# Reshaping a minibinder against a Streptomyces tetratricopeptide repeat protein

The surface this binder covers is mostly helical, a stretch of alanines, other aliphatic side chains and phenylalanines interspersed with histidines and charged residues. It belongs to a tetratricopeptide repeat protein from Streptomyces.

Target sequence: MRGRRPRRGPRERAGNAPHSGGRPQRTDLRLNAQGRHPEAEALAREALAAHRELDRFTVVLRLGLARSLNGQSRHEEALAEAERTDELHRGLPEEQRGPETGAIQLATATALLGLDRSTEARTHAETAHAACRAAFGPAHHRTSEARELLDRMQGA

Starting minibinder, 67 residues: MDLFDELVDLFEDMEEDNVEVDEADRNYIYELLKKLVKSLSANKAKFHAKAFLEIFFAELKESKEKK

Co-folded model of the target and the binder:
């Protein structure tokens, strides 16, 4: 039998004669240039509005929100969401917690550095690096991200 | 097809439409999907898997494009 992976292919085409090559709207080219961060924010907010429980899955969604806010340089908001995420994560029964500690600490450190709170950011970035390395390995992109953040703060 | 297989199919379809994930992310996603199946009703598990995967791929694509 043919082992070809059927492409759901028409779905991609059907969904997305994108604006690629299309005329950009001039009303807000800055929002379009920000790309995926506002999209990720909107998806996270919609999912959180539909998810009433305060469980591990809330942690996952709030973490996505915090990261998207950091990507938009909205660091005060990102810090608030990362702190809420950390409180929820630490409050879960241990058997319900996933490996999100490193990503939460990374979002916290990123927000703090954006707010010029470098000493606090360093502590969180060190924790993030160790946790991401333990959870995903030394070559994983989050581990590298944490290392890069530490390097930015190494300024002697 | 059981629920876990349905969620894996959703993930793999989205991966084909977006970007390939590395092995550590694949393992993370599989473990999260298993937890959804064990913890939630079928409808809730499908909702959360879809929401998570959409957010995950939006952020992963953004990360790769920025670097």
């Amino acid at each position: 039998m043919r082992g070809r992976r059927p492409r759901r292919g028409p779905r991609e085409r059907a969904g997305n004669a994108p604006h690629s090559g299309g005329r950009p709207q001039r009303t807000d080219l800055r929002l379009n240039a920000q790309g995926r961060h506002p999209e990720a924010e909107a998806l996270a907010r919609e999912a959180l509005a539909a998810h009433r429980e305060l469980d591990r899955f809330t942690v996952v969604l709030r973490l996505g929100l915090a990261r998207s806010l950091n990507g938009q340089s909205r660091h005060e908001e990102a810090l608030a969401e990362a702190e809420r995420t950390d409180e929820l994560h630490r409050g879960l029964p241990e058997e319900q917690r996933g490996p999100e500690t490193g990503a939460i600490q990374l979002a916290t450190a990123t927000a703090l550095l954006g707010l010029d709170r470098s000493t606090e950011a360093r502590t969180h970035a060190e924790t993030a690096h160790a946790a991401c390395r333990a959870a995903f390995g030394p070559a994983h992109h989050r581990t590298s991200e944490a290392r890069e953040l530490l390097d930015r703060m190494q300024g002697a | 097809m059981d629920l876990f297989d349905e969620l894996v199919d959703l993930f793999e379809d989205m991966e084909e439409d977006n970007v390939e994930v590395d092995e550590a992310d694949r393992n993370y996603i599989y473990e999260l999907l298993k937890k959804l199946v064990k913890s939630l009703s079928a409808n809730k598990a499908k909702f959360h898997a879809k929401a998570f995967l959409e957010i995950f791929f939006a952020e992963l694509k953004e990360s790769k494009e920025k670097k």

All structures and outcomes here are computed by a model, and none is measured in an experiment.

At the start, the binder's helix 2 lies across target F57, V60, P99, E100, F136 and H140, while helix 3 runs along the target from R36 to H51. Each candidate is made from the best design so far and compared with it. Residues belong to the binder unless marked as the target's.

## Candidate 1: D25T

What happens when threonine replaces an aspartate in helix 2?

Prediction: D25T ranks far lower. D25 hydrogen-bonds to target H140 and H141 and rests against the former. The mutant cannot be placed reliably, so the importance of those bonds in this design remains an inference.

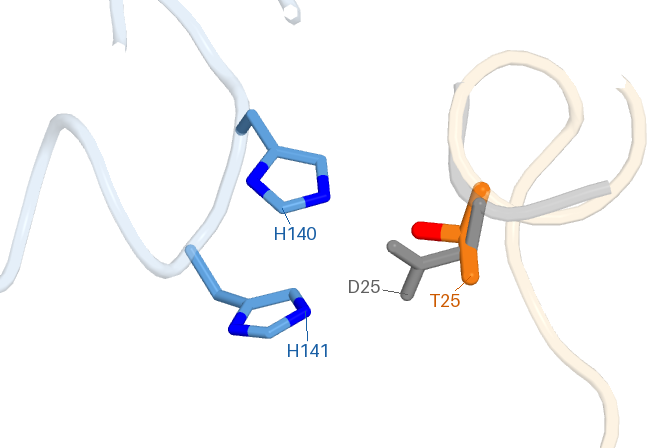
D25T laid onto the earlier pose, with the old side chain gray, the new one orange, and target H140 and H141 blue. Each close-up shows one of several predicted models, with close polar atoms joined by dashes; the description keeps to bonds found in a majority of the models.

## Candidate 2: K35F

How does an aromatic ring compare with lysine further along helix 2?

Prediction: K35F is expected to be a stronger binder and is carried forward. Lysine only grazes target R56, F57 and E95, whereas phenylalanine settles against target D55, R56 and F57. The binder shifts, bringing H48 and F52 onto target F57 as S39 leaves it. Better burial of that target ring probably contributes.

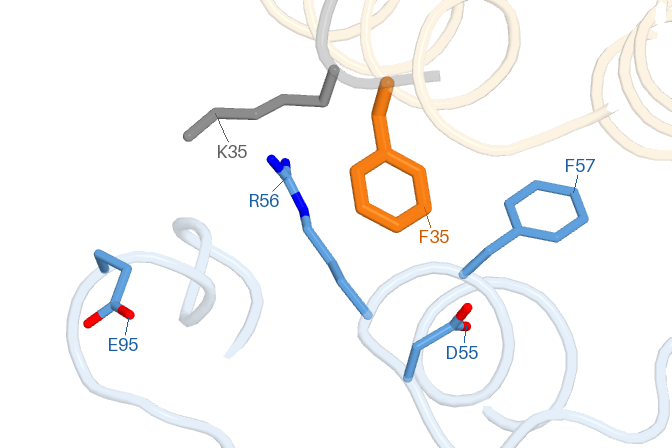
K35F beside target D55, R56, F57 and E95.

## Candidate 3: Y28I

What follows from exchanging a helix 2 tyrosine for isoleucine?

Prediction: With Y28I, predicted binding is far weaker. Tyrosine lies against target P99, E100 and F136 and hydrogen-bonds to the glutamate. In the shifted pose, isoleucine reaches only the proline, suggesting that the site suits a long ring with a polar tip.

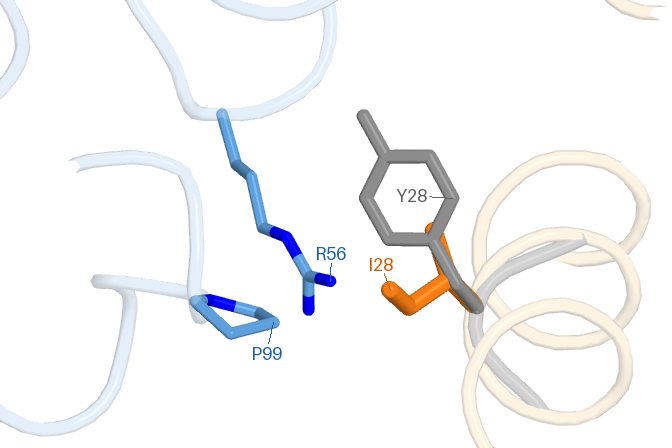
Y28I near target R56 and P99, with the old binder laid onto the new pose.

## Candidate 4: A24W, Y28N, F47E, I55D

How does the binder fare with tryptophan and asparagine in helix 2, plus two acids in helix 3?

Prediction: The combination is computed to be highly unfavorable and yields no dependable pose. Beforehand, A24 and Y28 share target F136, F47 meets target A50, and I55 covers target L43 and A44. Acids seem ill suited to those nonpolar partners, but no single mutation can be blamed.

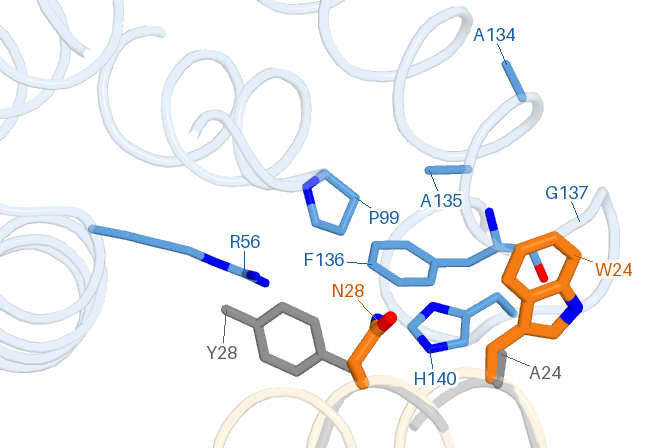
Y28N and A24W laid onto the earlier pose, near target P99, F136 and H140.

## Candidate 5: L32K

Suppose a helix 2 leucine becomes lysine: which way does the ranking move?

Prediction: L32K ranks far lower. Leucine sits against target V60, while the mutant's placement is uncertain. A likely cost is stripping water from a charge beside a valine that cannot compensate for it.

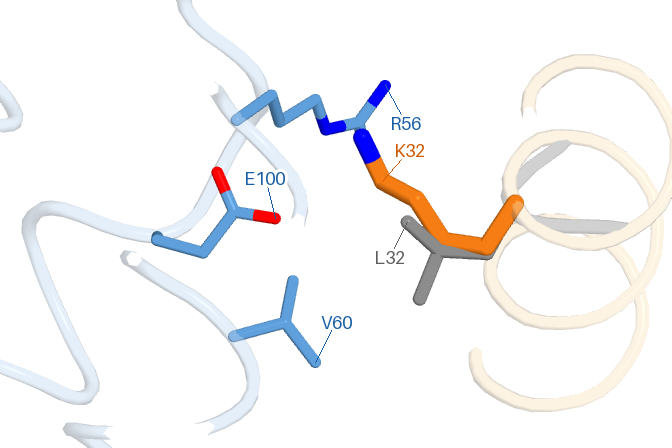
L32K laid onto the earlier pose, with target R56, V60 and E100.

## Candidate 6: Y28K, L40N, E54H, E59L

What comes of lysine in helix 2, asparagine in the following loop, and two fewer glutamates in helix 3?

Prediction: Predicted affinity is much lower. The mutations remove the Y28 ring, E54 beside target L43, and E59, which hydrogen-bonds to target H37; L40 only skims target H51. Without a reliable pose the cause stays open, though losing tyrosine again fits the Y28I result.

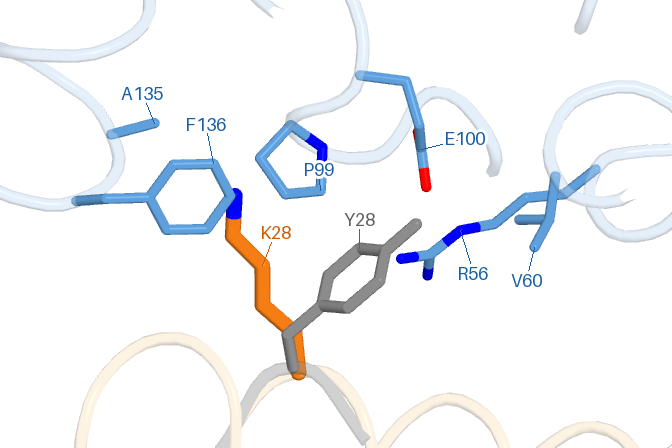
Y28K laid onto the earlier pose, near target P99, E100 and F136.

## Candidate 7: M1F, F35E, A51Q, E54I

What if a glutamate in helix 2 accompanies an N-terminal phenylalanine and two helix 3 mutations?

Prediction: This candidate is expected to be a much weaker binder. E35 forms a salt bridge with target R56 and still meets target F57, but H48 and F52 slip off that ring. Q51 draws closer to target A47, I54 retains target L43, and position 1 makes no lasting contact. The new salt bridge apparently cannot offset the combined cost.

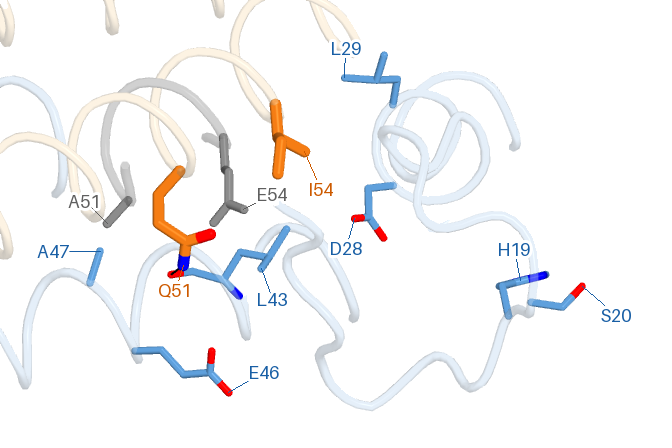
E54I and A51Q with target L29, L43, E46 and A47.

## Candidate 8: H48I

How does isoleucine compare with histidine in helix 3?

Prediction: H48I is computed to be favorable and joins K35F in the best design so far. Histidine contacts target A50, H51 and F57; isoleucine keeps only target H51. As the binder shifts, S39 and L40 reach target F57 and F47 reaches target A47, although F35 and F52 give up some contact. A nonpolar residue here may seat the whole interface better.

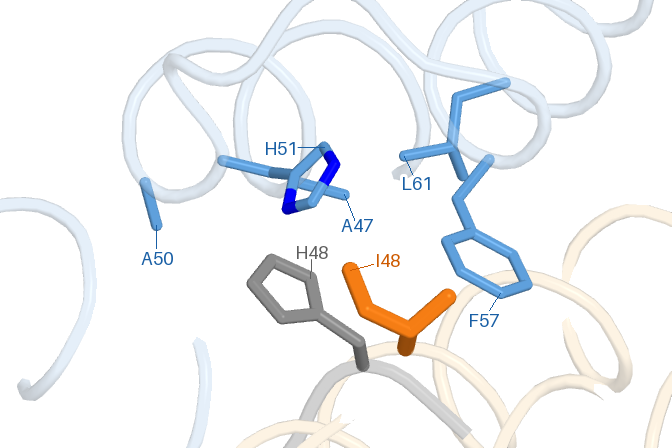
H48I among target A47, A50, H51, F57 and L61.

## Candidate 9: I48K

And what does lysine do at that same position?

Prediction: I48K makes predicted binding far weaker. Lysine stays against target H51, adding a hydrogen bond to it and a salt bridge to target E53. Yet the pose moves and the recent gains of S39, L40 and F47 disappear, suggesting that these polar bonds are a poor trade for nonpolar packing.

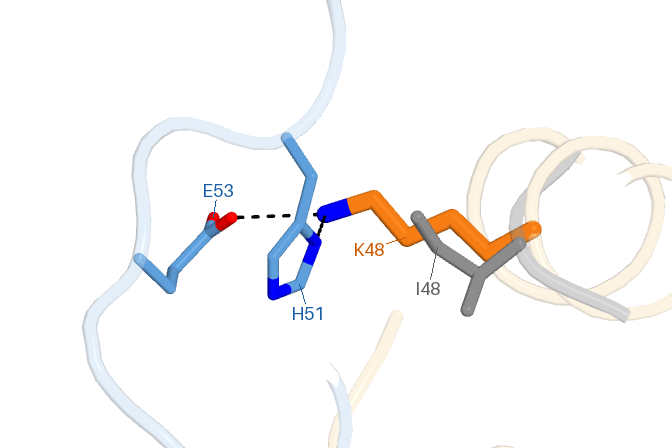
I48K with target H51 and E53, the old binder laid onto the new pose.

## Candidate 10: L40Y

What is the effect of tyrosine in the loop between helices 2 and 3?

Prediction: L40Y ranks lower. Leucine leans on target F57, whereas tyrosine hydrogen-bonds to target H51 and D55. S39 also leaves target F57, and uncovering that ring may outweigh the contacts gained here and elsewhere.

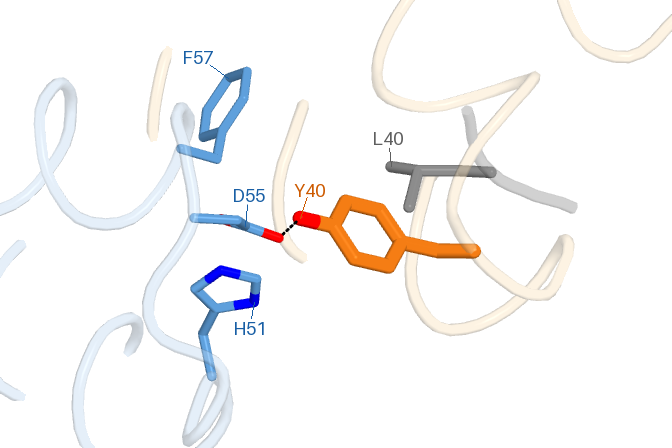
L40Y beside target H51, D55 and F57.

## Candidate 11: E31D, L32I, L40Y, E54V

How does that loop tyrosine fare alongside three helical mutations?

Prediction: Together they are computed to be strongly unfavorable. Y40 repeats its hydrogen bonds, and D31 gains a salt bridge to target R56. I32 and V54 keep their predecessors' partners, but in the shifted pose I55 loses target L43 and S39 loses target F57. The drop exceeds that of L40Y alone, so the added mutations probably contribute.

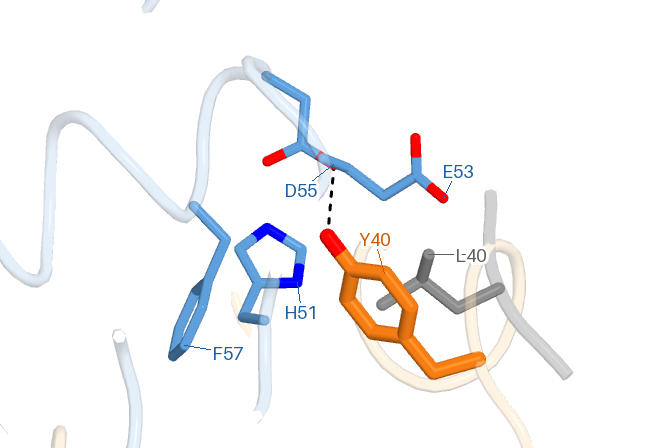
L40Y with target H51, E53, D55 and F57.

## Candidate 12: L32V, L40V, F47I, E62L

What happens when three hydrophobic side chains shrink and a late helix 3 glutamate becomes leucine?

Prediction: Predicted affinity is far lower. L32 and L40 had covered target F57, and F47 target A47 and A50; their replacements hardly reach the surface. L62 keeps target H37 and adds target A33, apparently too little to make up for the looser fit.

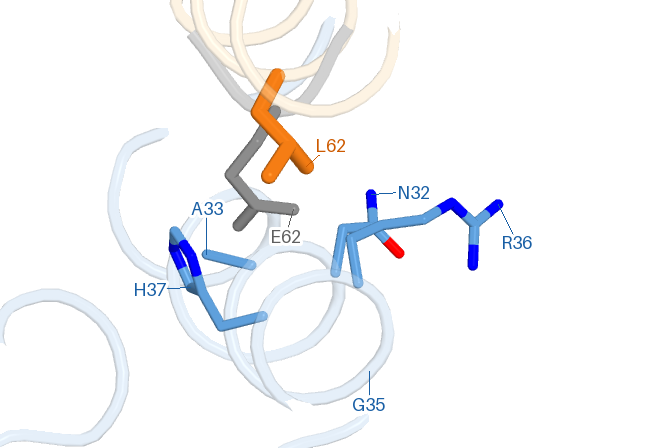
E62L near target A33, R36 and H37.

## Candidate 13: A58Y

What does a large ring do in place of a helix 3 alanine?

Prediction: A58Y ranks about the same, and alanine stays. Tyrosine extends the contact from target R36 to target E39, A40 and L43 as well. The contacts do not explain why this wider footprint brings no gain.

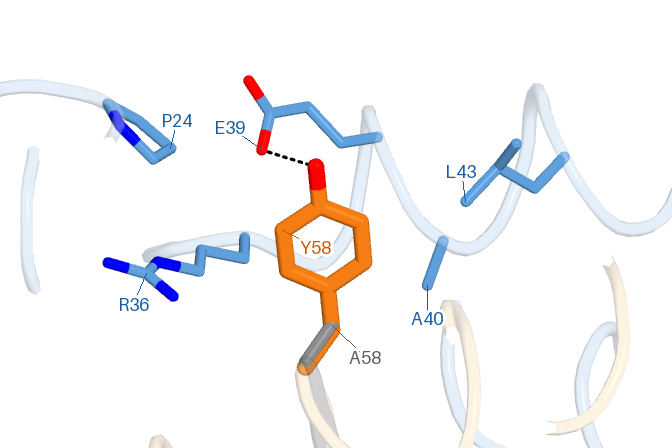
A58Y with target R36, E39, A40 and L43, the old binder laid onto the new pose.

## Candidate 14: A24F

And what about a ring in place of an alanine in helix 2?

Prediction: A24F is expected to be a weaker binder. Both side chains meet target F136. Elsewhere, despite some new contacts, S39 and L40 leave target F57 and F47 leaves target A47. The extra bulk finds no new partner and may disturb distant packing.

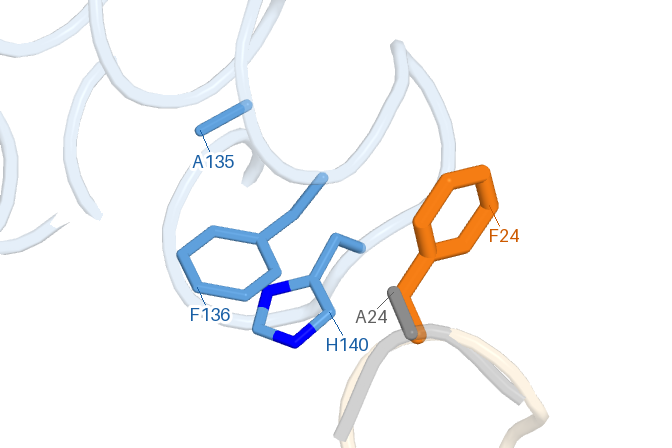
A24F near target A135, F136 and H140, the old binder laid onto the new pose.

## Candidate 15: D25T, I48L, E54A, I55L

What results when threonine in helix 2 comes with two leucines and an alanine in helix 3?

Prediction: Predicted binding is stronger, and all four mutations are carried forward. In a shifted pose, L48 reaches beyond target H51 to target A47 and F57. L55 adds target A40 to target L43 and A44, while position 54 moves from target L43 to target L31. T25 keeps the hydrogen bond to target H140 but loses that to target H141.

Broader leucine packing is a plausible explanation, though no mutation is isolated here. D25T, very costly alone in the starting design, is accommodated in this setting.

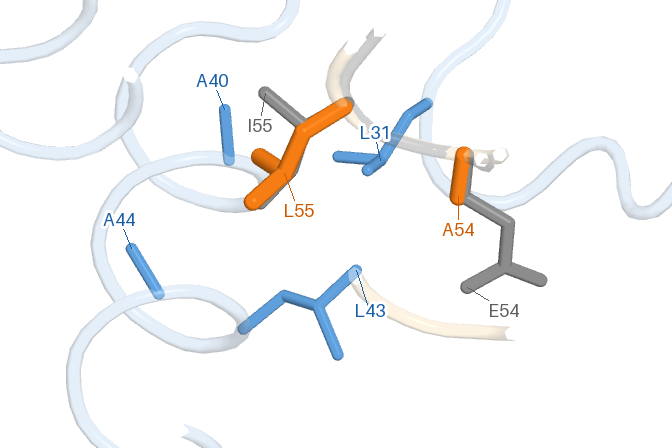
I55L and E54A with target L31, A40, L43 and A44, the old binder laid onto the new pose.

## Candidate 16: L48K

How does lysine at position 48 fare in this revised helix 3?

Prediction: L48K ranks lower. Lysine keeps target H51 and F57 and hydrogen-bonds to target H51 and the target A50 backbone. However, it loses target A47, K44 loses its own bond to that backbone, and L32 leaves target F57. Again, a charge seems a poor match for this largely nonpolar site.

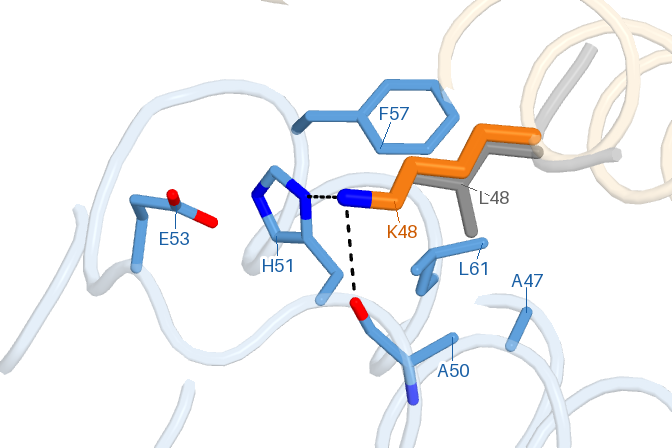
L48K among target A47, A50, H51 and F57.

## Candidate 17: A54T

What changes when a helix 3 alanine becomes threonine?

Prediction: A54T leaves predicted affinity essentially unchanged and is not kept. Threonine meets target L43 instead of target L31, while A58 loses target L31 and L32 loses target F57. The position appears to accept either small residue.

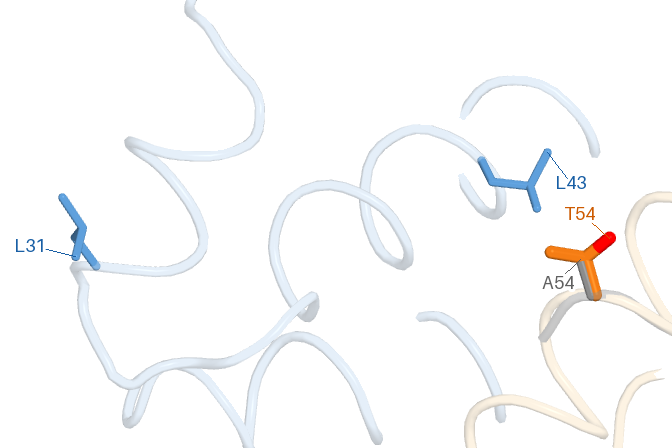
A54T with target L31 and L43.

## What this target wants from a binder

The best design overall is candidate 15, which carries D25T, K35F, H48L, E54A and I55L relative to the start. It ranks far higher than the starting design, and its interface is predicted with confidence.

Final sequence: MDLFDELVDLFEDMEEDNVEVDEATRNYIYELLKFLVKSLSANKAKFLAKAFLALFFAELKESKEKK

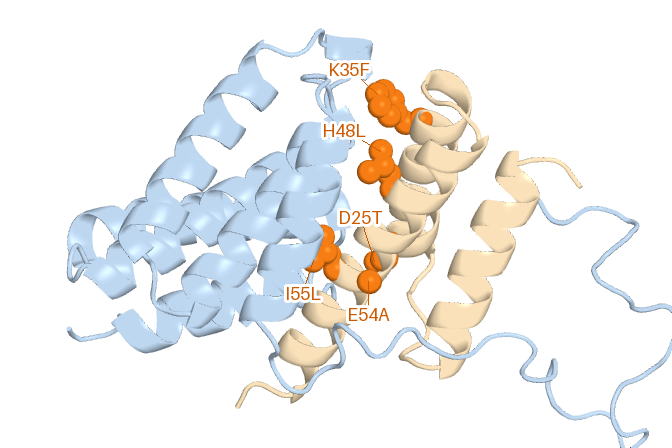
The final complex, with the target pale blue, the binder pale orange, and side chains that differ from the start as orange spheres.

The predictions favor a hydrophobic cluster around target F57, supplied by L32, F35, L36, L48 and F52. Single mutations support an aromatic ring at 35 and aliphatic side chains at 32 and 48. Nearby, F47 and L55 cover the target's alanine-rich helix, although those positions change only in combinations.

The favored polar contacts are specific. Tyrosine at 28 both covers target P99 and F136 and hydrogen-bonds to target E100. Position 25 hydrogen-bonds to target H140, with the choice of aspartate or threonine depending on context. E59 pairs with target R67 and R142 in the final model, though its contribution is never isolated. Alanine suffices at 24, 54 and 58.

The predictions disfavor lysine at 32 or 48, replacing Y28, phenylalanine at 24, tyrosine at 40, and shrinking several hydrophobic contacts together. On this surface, they generally favor preserving nonpolar packing over trading it for another hydrogen bond or salt bridge.